# A nanobody on the helices of FliJ

We begin with a nanobody of 126 residues and its target, the flagellar protein FliJ. How does the starting design sit? We cannot say, because the model finds no placement for it that we can trust. Every structure and every binding outcome here is a computer prediction, with nothing measured at the bench.

Here is the target: MRFRYSMQKIVDLKGSEKSMAEWEYAASLGRLRAEEERLEQLLNERESVESRLVAASSEPIPLSELLTLQQYIDVLNERIRRQRNGVETAADQAGECRNRLKDRMVDEKVWLNAREKALVRFRTEWLAKEQNELDEIAITRAAAAASG

And here is the starting nanobody: QVQLQESGGGLVMTGGSLRLSCAVSGRTLSTLDRAWFRQAPGKEREFVSGMGWSGGSTYSADSVKDRFTISRDKTKNTVYLQMNSLKPEDTAVYYCAAINGFDENFGSIDIFYQYWGQGTQVTVSS

This is the structural model for those sequences.
């Protein structure tokens, strides 16, 4: 008993399209994670500089030092703003990749279900053929016994 | 860096119970939807139970839906998996995972989950 699905090339194509979408989604998650790491690094650096300013408020320090620390915080704030936009863009791209993967999974499932239906019909026909052979054997044996 | 940390695993006798916990560290995961997956030795990772964070809707695999319950504590940013009537077949490493936008049609598929814990071992002995 051997089943050969006539549309197997389409099933294979849909599987390949899903696999490609899986790769694209995984790559987009890697890029998003990298952007999140960059943002976390900037936030940590700003916290460090802010801690130095708090410590400086406990004791007199030169005005030039205060201005330098504040200027650096201003630079970090602008870098953080840009990095937050970068994270948002990567997240949107990951969402698009996720939606494409969902579509490819639905497409493949449709074809796999069609193949399963074809397999069930094939098995049903094969079992019916086997039952007819068994019935023919029984009829022949009953006929032989009655004549004997 | 966003982290999920599982706890509560261990050795338990058949018929026993365990409660797993998954705590979230980091500011960006507090509202993400959560799920539990498990992986037994030599097997593929499989979905156990998931939860929409804000609405509290739940979905569980048929093999565990009568025995395992997922719940949450919003104030601790923690999800729980209560596992009752444990069987040797439940032996696995259990993983907590998080996703933005839980979808009951796709929420059982591990590739969609963005964040994963390190896992906690559950061993059920006879």
């Amino acid at each position: 008993m051997r089943f050969r699905y006539s549309m197997q090339k389409i099933v294979d194509l849909k599987g390949s399209e899903k696999s490609m979408a899986e790769w694209e989604y995984a790559a987009s998650l890697g890029r998003l994670r990298a952007e999140e790491e960059r943002l976390e690094q900037l936030l940590n650096e700003r916290e460090s500089v802010e801690s130095r300013l708090v410590a400086a408020s406990s004791e007199p320090i030169p005005l030039s030092e205060l201005l330098t620390l504040q200027q650096y915080i201003d630079v970090l704030n602008e870098r953080i703003r840009r990095q937050r936009n970068g994270v948002e863009t990567a997240a949107d791209q990951a969402g698009e990749c996720r939606n494409r993967l969902k579509d490819r999974m639905v497409d493949e499932k449709v074809w796999l279900n069609a193949r399963e239906k074809a397999l069930v019909r094939f098995r049903t026909e094969w079992l019916a053929k086997e039952q007819n052979e068994l019935d023919e054997i029984a009829i022949t044996r009953a006929a032989a016994a009655a004549s004997g | 860096q966003v982290q999920l940390q599982e706890s509560g695993g261990g050795l338990v006798m058949t018929g026993g119970s365990l409660r797993l916990s998954c705590a979230v560290s980091g500011r960006t995961l507090s509202t993400l939807d959560r799920a539990w997956f498990r992986q037994a030795p030599g097997k593929e990772r499989e979905f156990v139970s998931g939860m929409g964070w804000s609405g509290g809707s739940t979905y569980s695999a048929d093999s565990v839906k009568d025995r395992f319950t997922i719940s949450r504590d919003k104030t601790k940013n923690t999800v729980y998996l209560q596992m009752n009537s444990l069987k040797p077949e439940d032996t696995a490493v259990y993983y907590c995972a998080a996703i933005n936008g839980f979808d009951e049609n796709f929420g059982s598929i591990d590739i969609f989950y963005q964040y994963w814990g390190q896992g906690t071992q559950v061993t059920v002995s006879s």

Residues are numbered straight along each chain, without an antibody numbering scheme. Each candidate is built on, and compared with, the best design so far, which we call the parent sequence.

## Position 100 in CDR3

Our first candidate is N100D. Next to the parent sequence, it is predicted to bind the target less well. Neither Asn100 nor Asp100 yields a dependable pose, so we have no contacts to explain the drop.

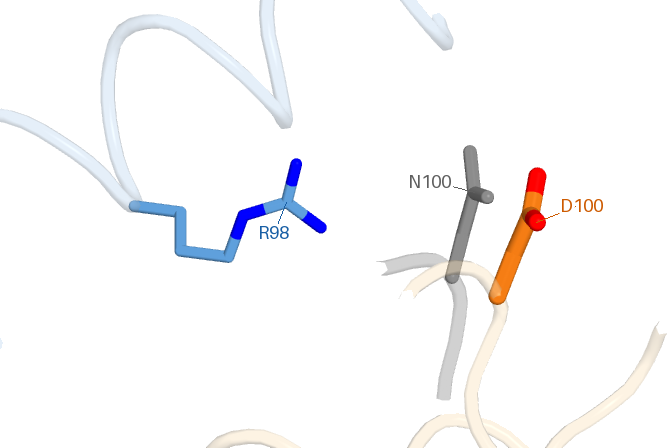
N100D near target Arg98, with the old side chain in gray, the new one in orange and the target in blue. In every panel, a dashed line is a polar contact in that particular model; the text goes by what most predictions agree on, which may be fewer bonds.

Introducing N100R into the binder greatly increases its predicted affinity. A defined pose appears, in which Arg100 forms a salt bridge with the target's Glu36 and a backbone hydrogen bond with its Arg98. A long, positive side chain plausibly reaches an acid that asparagine cannot pair with and aspartate would repel. This becomes the parent sequence.

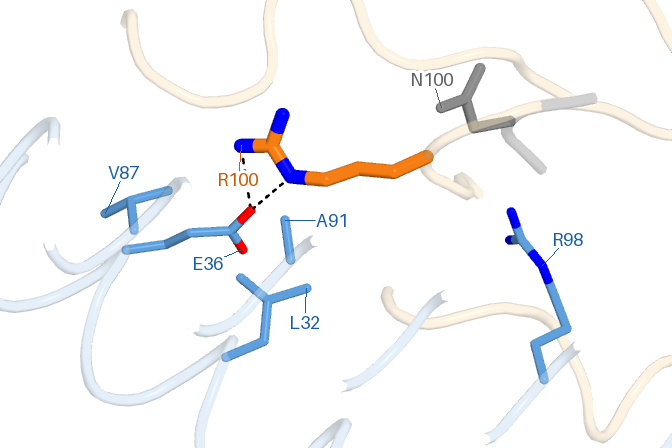
N100R among target Leu32, Glu36, Val87, Ala91 and Arg98.

## The CDR1 and CDR3 contact patches

With R27Y+G101D, predicted affinity stays about where it was. In CDR1, Arg27 makes a salt bridge to target Glu47, hydrogen bonds to Glu40, Leu43 and Asn44, and rests against Leu43. Tyr27 keeps the backbone bond to Glu40, lies along Glu40, Leu43 and Asn44, and hydrogen-bonds to Glu47. In CDR3, Asp101 gains a salt bridge to target Arg98, but the backbone bonds from positions 100 and 101 to that residue go. Gains and losses may cancel, and we keep the parent.

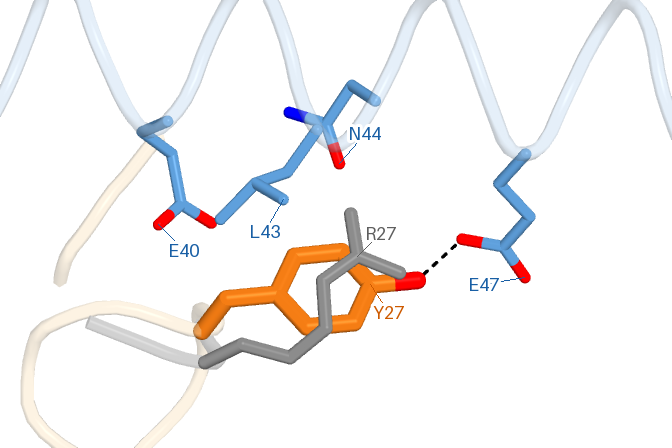
R27Y beside target Glu40, Leu43, Asn44 and Glu47.

Following F112I, modelled binding is sharply reduced. The parent's Phe112, in CDR3, nestles against target Tyr25, Arg98, Leu101, Lys102 and Met105, with a backbone hydrogen bond to Tyr25. With isoleucine, the pose becomes uncertain. A short, branched side chain probably cannot cover the surface that a flat ring does.

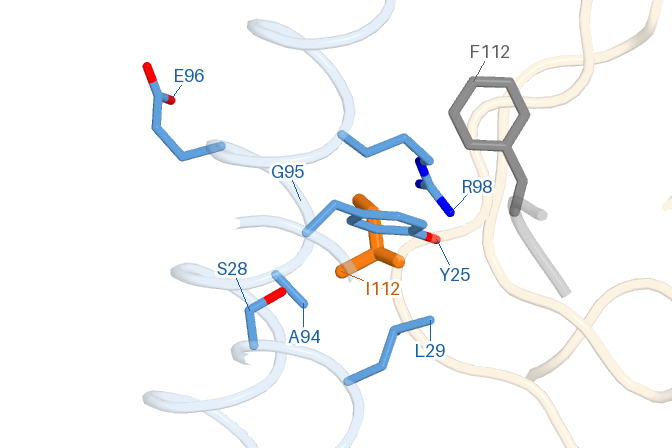
F112I laid onto the earlier design's pose, near target Tyr25, Leu29 and Arg98.

Compared with the parent sequence, F112L is expected to bind more weakly. Leu112 retains Tyr25 and Leu101 but lets go of Arg98, Lys102 and Met105. The binder's Ile111 picks up Met105, apparently without making up the difference. Being hydrophobic seems insufficient here.

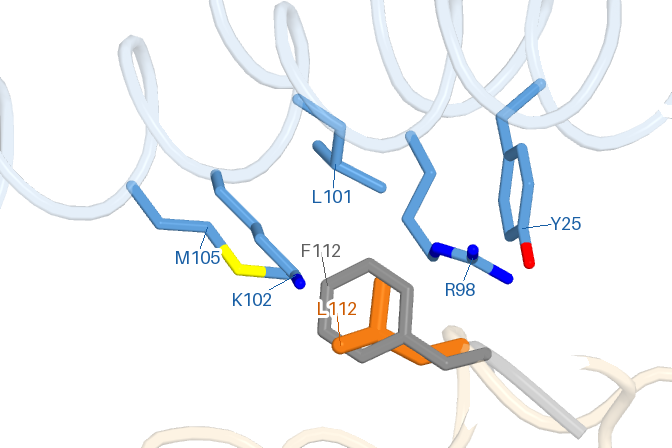
F112L against target Tyr25, Arg98, Leu101, Lys102 and Met105.

Introducing F112H decreases the computed affinity. His112 touches Tyr25, Leu101 and Met105, but loses Arg98, Lys102 and the backbone bond, while the binder's Phe106 picks up Tyr25, Arg98 and Leu101. A smaller, more polar ring is presumably a poorer match for this oily patch.

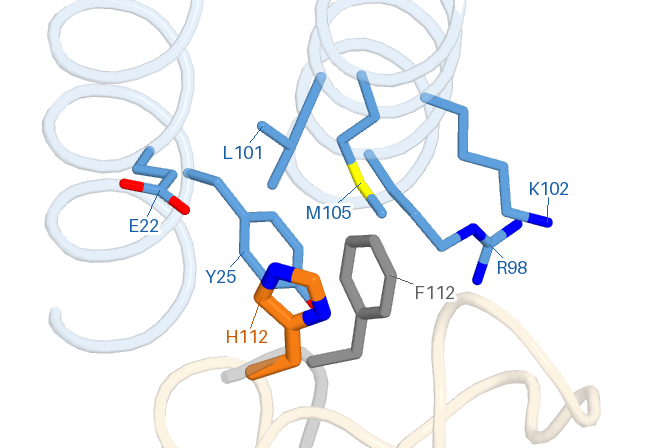
F112H among target Glu22, Tyr25, Arg98, Leu101, Lys102 and Met105.

With R27N, predicted affinity falls steeply. Arg27's network from target Glu40 to Glu47 gives way to a complex the model cannot place reliably. Asparagine is neutral and likely too short to reach Glu47, as both arginine and tyrosine do.

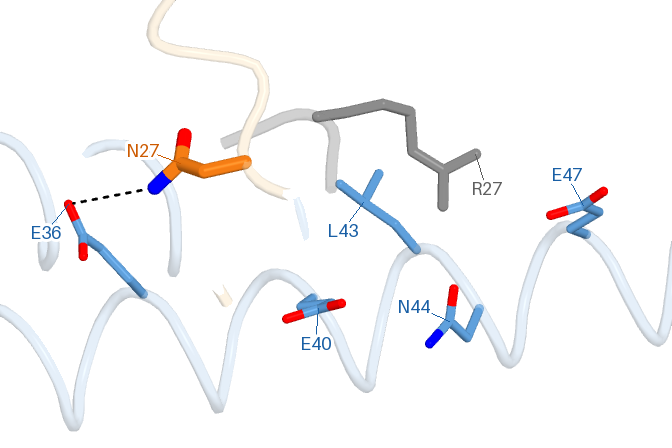
R27N near target Glu36, Glu40, Leu43, Asn44 and Glu47.

Following F112Y, computed binding is much weaker. Adding one hydroxyl to the ring that sits among Tyr25, Leu101 and Met105 leaves us without a credible pose. Perhaps there is no room for it, or no partner to repay its burial. Phe112 stays.

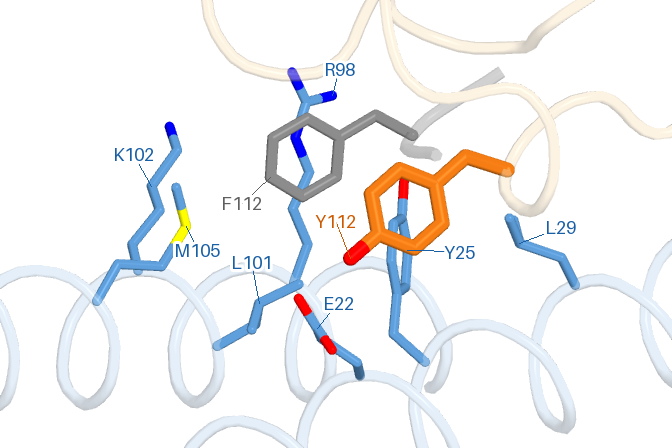
F112Y with target Tyr25, Leu29, Arg98, Leu101 and Met105 nearby.

Next to the parent sequence, R27F+G101E is predicted to bind worse. Phe27 holds none of arginine's contacts steadily. Glu101 forms a salt bridge with target Arg98, and the two backbone bonds to that residue again disappear. Phenylalanine lacks tyrosine's hydroxyl for bonding to Glu47, which may matter, but position 101 also differs between those candidates.

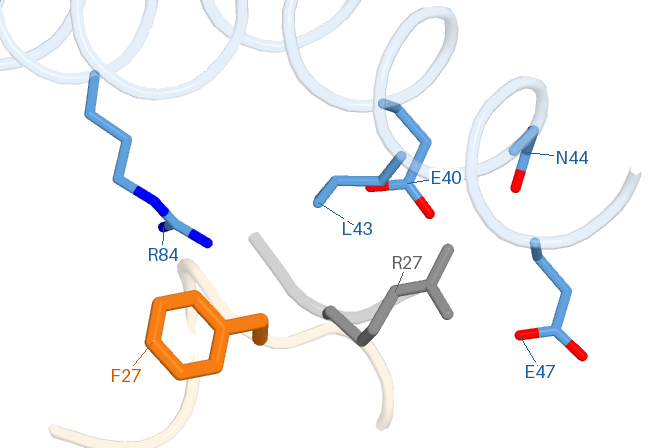
R27F near target Glu40, Leu43, Asn44, Glu47 and Arg84.

Introducing R100W lowers the modelled affinity drastically. Arg100's salt bridge to target Glu36 is no longer possible, and the pose is lost. Tryptophan offers bulk without charge, so the positive charge looks like what this position needs.

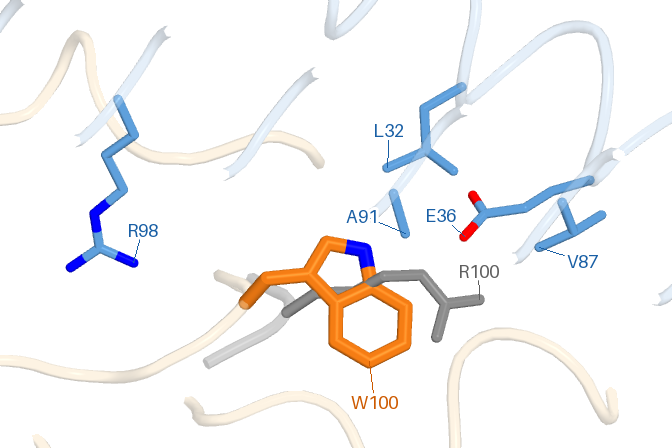
R100W among target Leu32, Glu36, Val87, Ala91 and Arg98.

With R27K+G52S, predicted affinity rises. Lys27 preserves the salt bridge to target Glu47, the bonds to Glu40 and Asn44 and the packing on Leu43, dropping only the bond to Leu43's backbone. Ser52, in CDR2, has no lasting target contact, just like the glycine it replaces. The contacts do not explain the gain, and we cannot assign it to either mutation. Both enter the parent sequence.

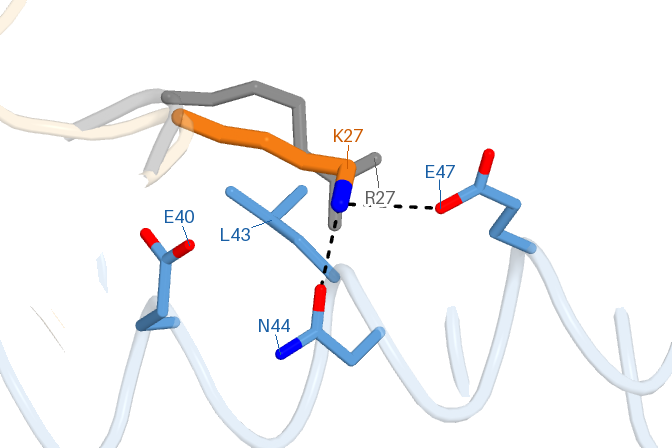
R27K beside target Glu40, Leu43, Asn44 and Glu47.

Following K27R+R100N, expected binding is greatly reduced. Arg27 reaches Asn44 and Glu47 but misses Glu40 and Leu43, and the binder's Thr28 loses its hydrogen bonds to Glu40. Asn100 keeps the backbone bond to Arg98, without the Glu36 salt bridge. That fits what we have seen at position 100, although two things change together here.

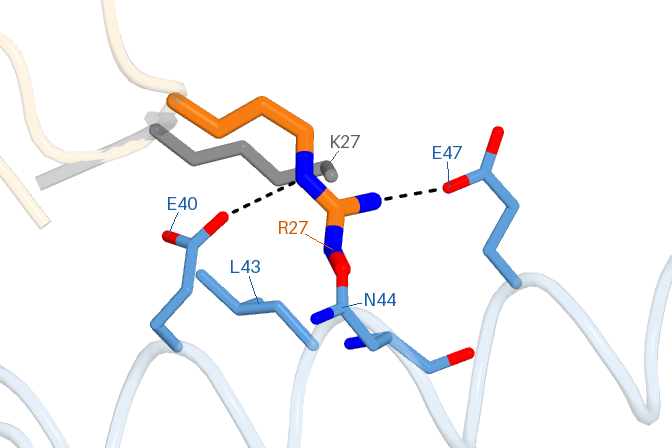
K27R beside target Glu40, Leu43, Asn44 and Glu47.

## Along the CDR3 loop

Set against the parent sequence, F106W is predicted to bind better. Phe106 leans only on target Lys102, whereas Trp106 spreads across Lys102, Met105 and Val106. The larger ring probably buries more nonpolar surface, including the hydrocarbon stem of the lysine. We carry Trp106 forward.

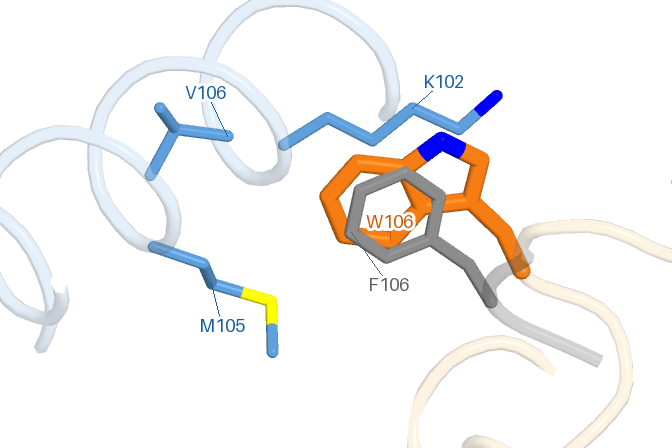
F106W against target Lys102, Met105 and Val106.

Introducing Y115L leaves the computed affinity roughly unchanged. Tyr115 lies against target Arg33 and Glu36 and hydrogen-bonds to the latter. Leu115 only grazes Arg33, and the binder's Thr28 loses its packing on Glu36. These contacts seem to contribute little overall, a reminder that contacts are not all equal. The parent stands.

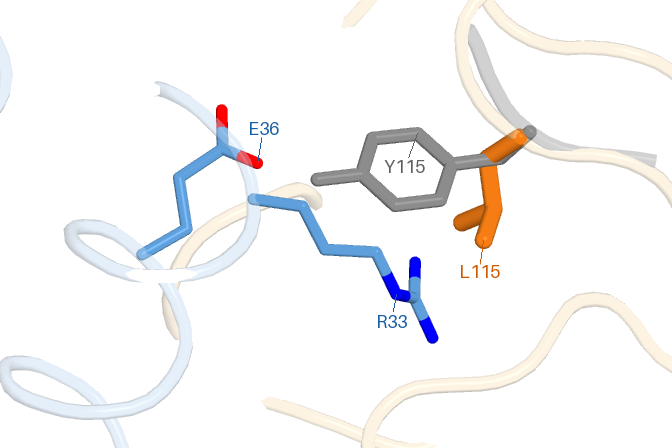
Y115L near target Arg33 and Glu36.

With Y113K+Y115F, predicted affinity falls a long way. In the parent, Tyr113 just brushes target Leu29, while Tyr115 engages Arg33 and Glu36; the candidate has no settled pose. Lys113 might be uncomfortable near Leu29 and Arg33, and Phe115 lacks the hydroxyl for Glu36, though leucine manages without one. Neither mutation is tested alone, so the cause stays open.

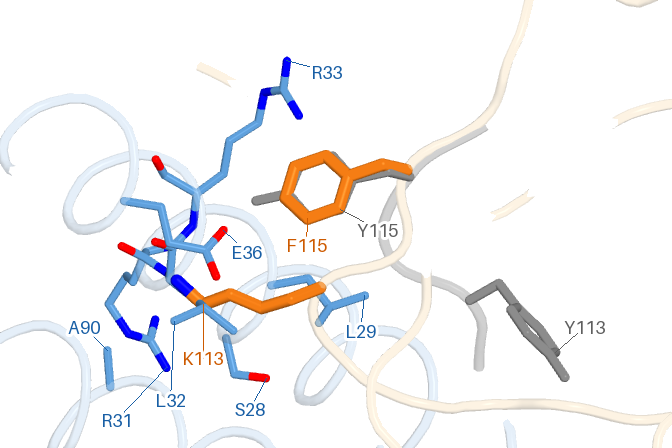
Y113K+Y115F laid onto the earlier design's pose, near target Leu29, Arg31, Leu32, Arg33 and Glu36.

Following D110P, modelled binding is essentially unaltered. Neither Asp110 nor Pro110 keeps in touch with the target, although the binder's Arg100 gains a contact with target Ala91. The loop appears to tolerate proline's rigidity here without profiting from it, and we retain Asp110.

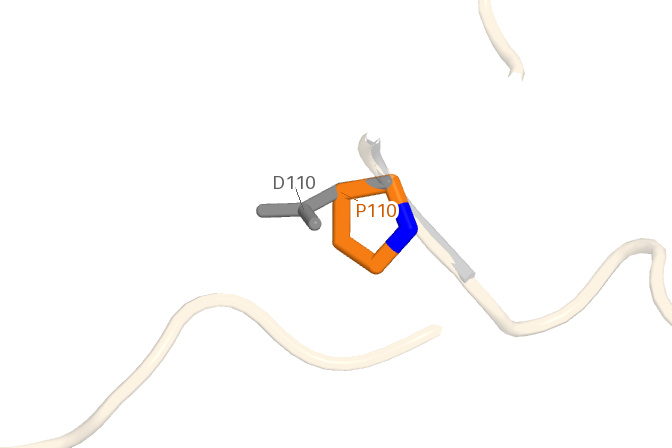
D110P, with no target residue close enough to be drawn.

Next to the parent sequence, I111F is expected to bind more tightly. Ile111 touches only target Glu22, while Phe111 adds Tyr25 and Leu101. Its ring likely extends the hydrophobic cluster around its neighbor Phe112. We keep this mutation.

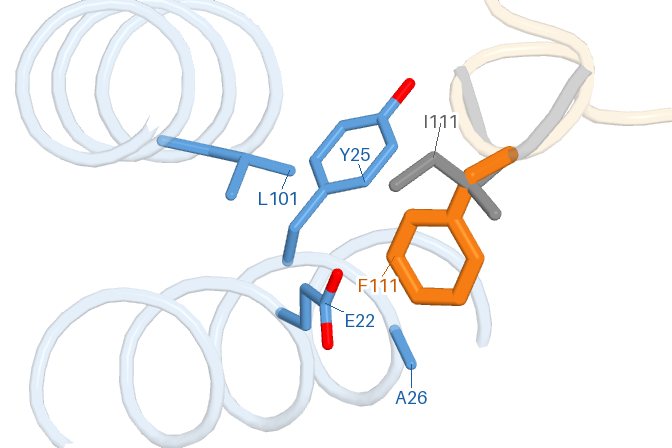
I111F among target Glu22, Tyr25, Ala26 and Leu101.

## The whole interface

The best design overall carries R27K+G52S+N100R+F106W+I111F. It has a confidently modelled interface and is predicted to bind far better than the start.

Its sequence is: QVQLQESGGGLVMTGGSLRLSCAVSGKTLSTLDRAWFRQAPGKEREFVSGMSWSGGSTYSADSVKDRFTISRDKTKNTVYLQMNSLKPEDTAVYYCAAIRGFDENWGSIDFFYQYWGQGTQVTVSS

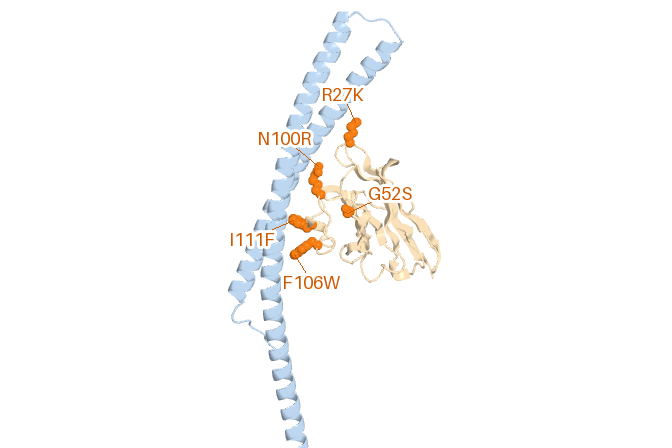
The final complex, with the target in pale blue, the binder in pale orange and the side chains that differ from the start as orange spheres.

So what does FliJ want from a binder? On its acidic helical stretch, the predictions favor long, positive side chains: arginine at binder position 100 for Glu36, and lysine or arginine at 27 for Glu47. The binder's Thr28 and Val2 add contacts at Glu40, Gln114 and Tyr115 meet Arg33 and Glu36, and Asp103 pairs with the target's Lys102.

On the nonpolar patch around target Tyr25, Leu101, Met105 and Val106, they favor aromatic rings: phenylalanine at binder positions 111 and 112, and tryptophan at 106. Position 112 is exacting, with smaller, more polar and slightly larger replacements all predicted to weaken binding, whereas proline at 110 and leucine at 115 are tolerated.

Finally, the predictions argue against giving up the positive charge at 100, shortening 27 to asparagine, or combining Lys113 with Phe115. An acid at 101 can pair with target Arg98, but both candidates carrying one lose backbone hydrogen bonds there, and neither improves predicted binding.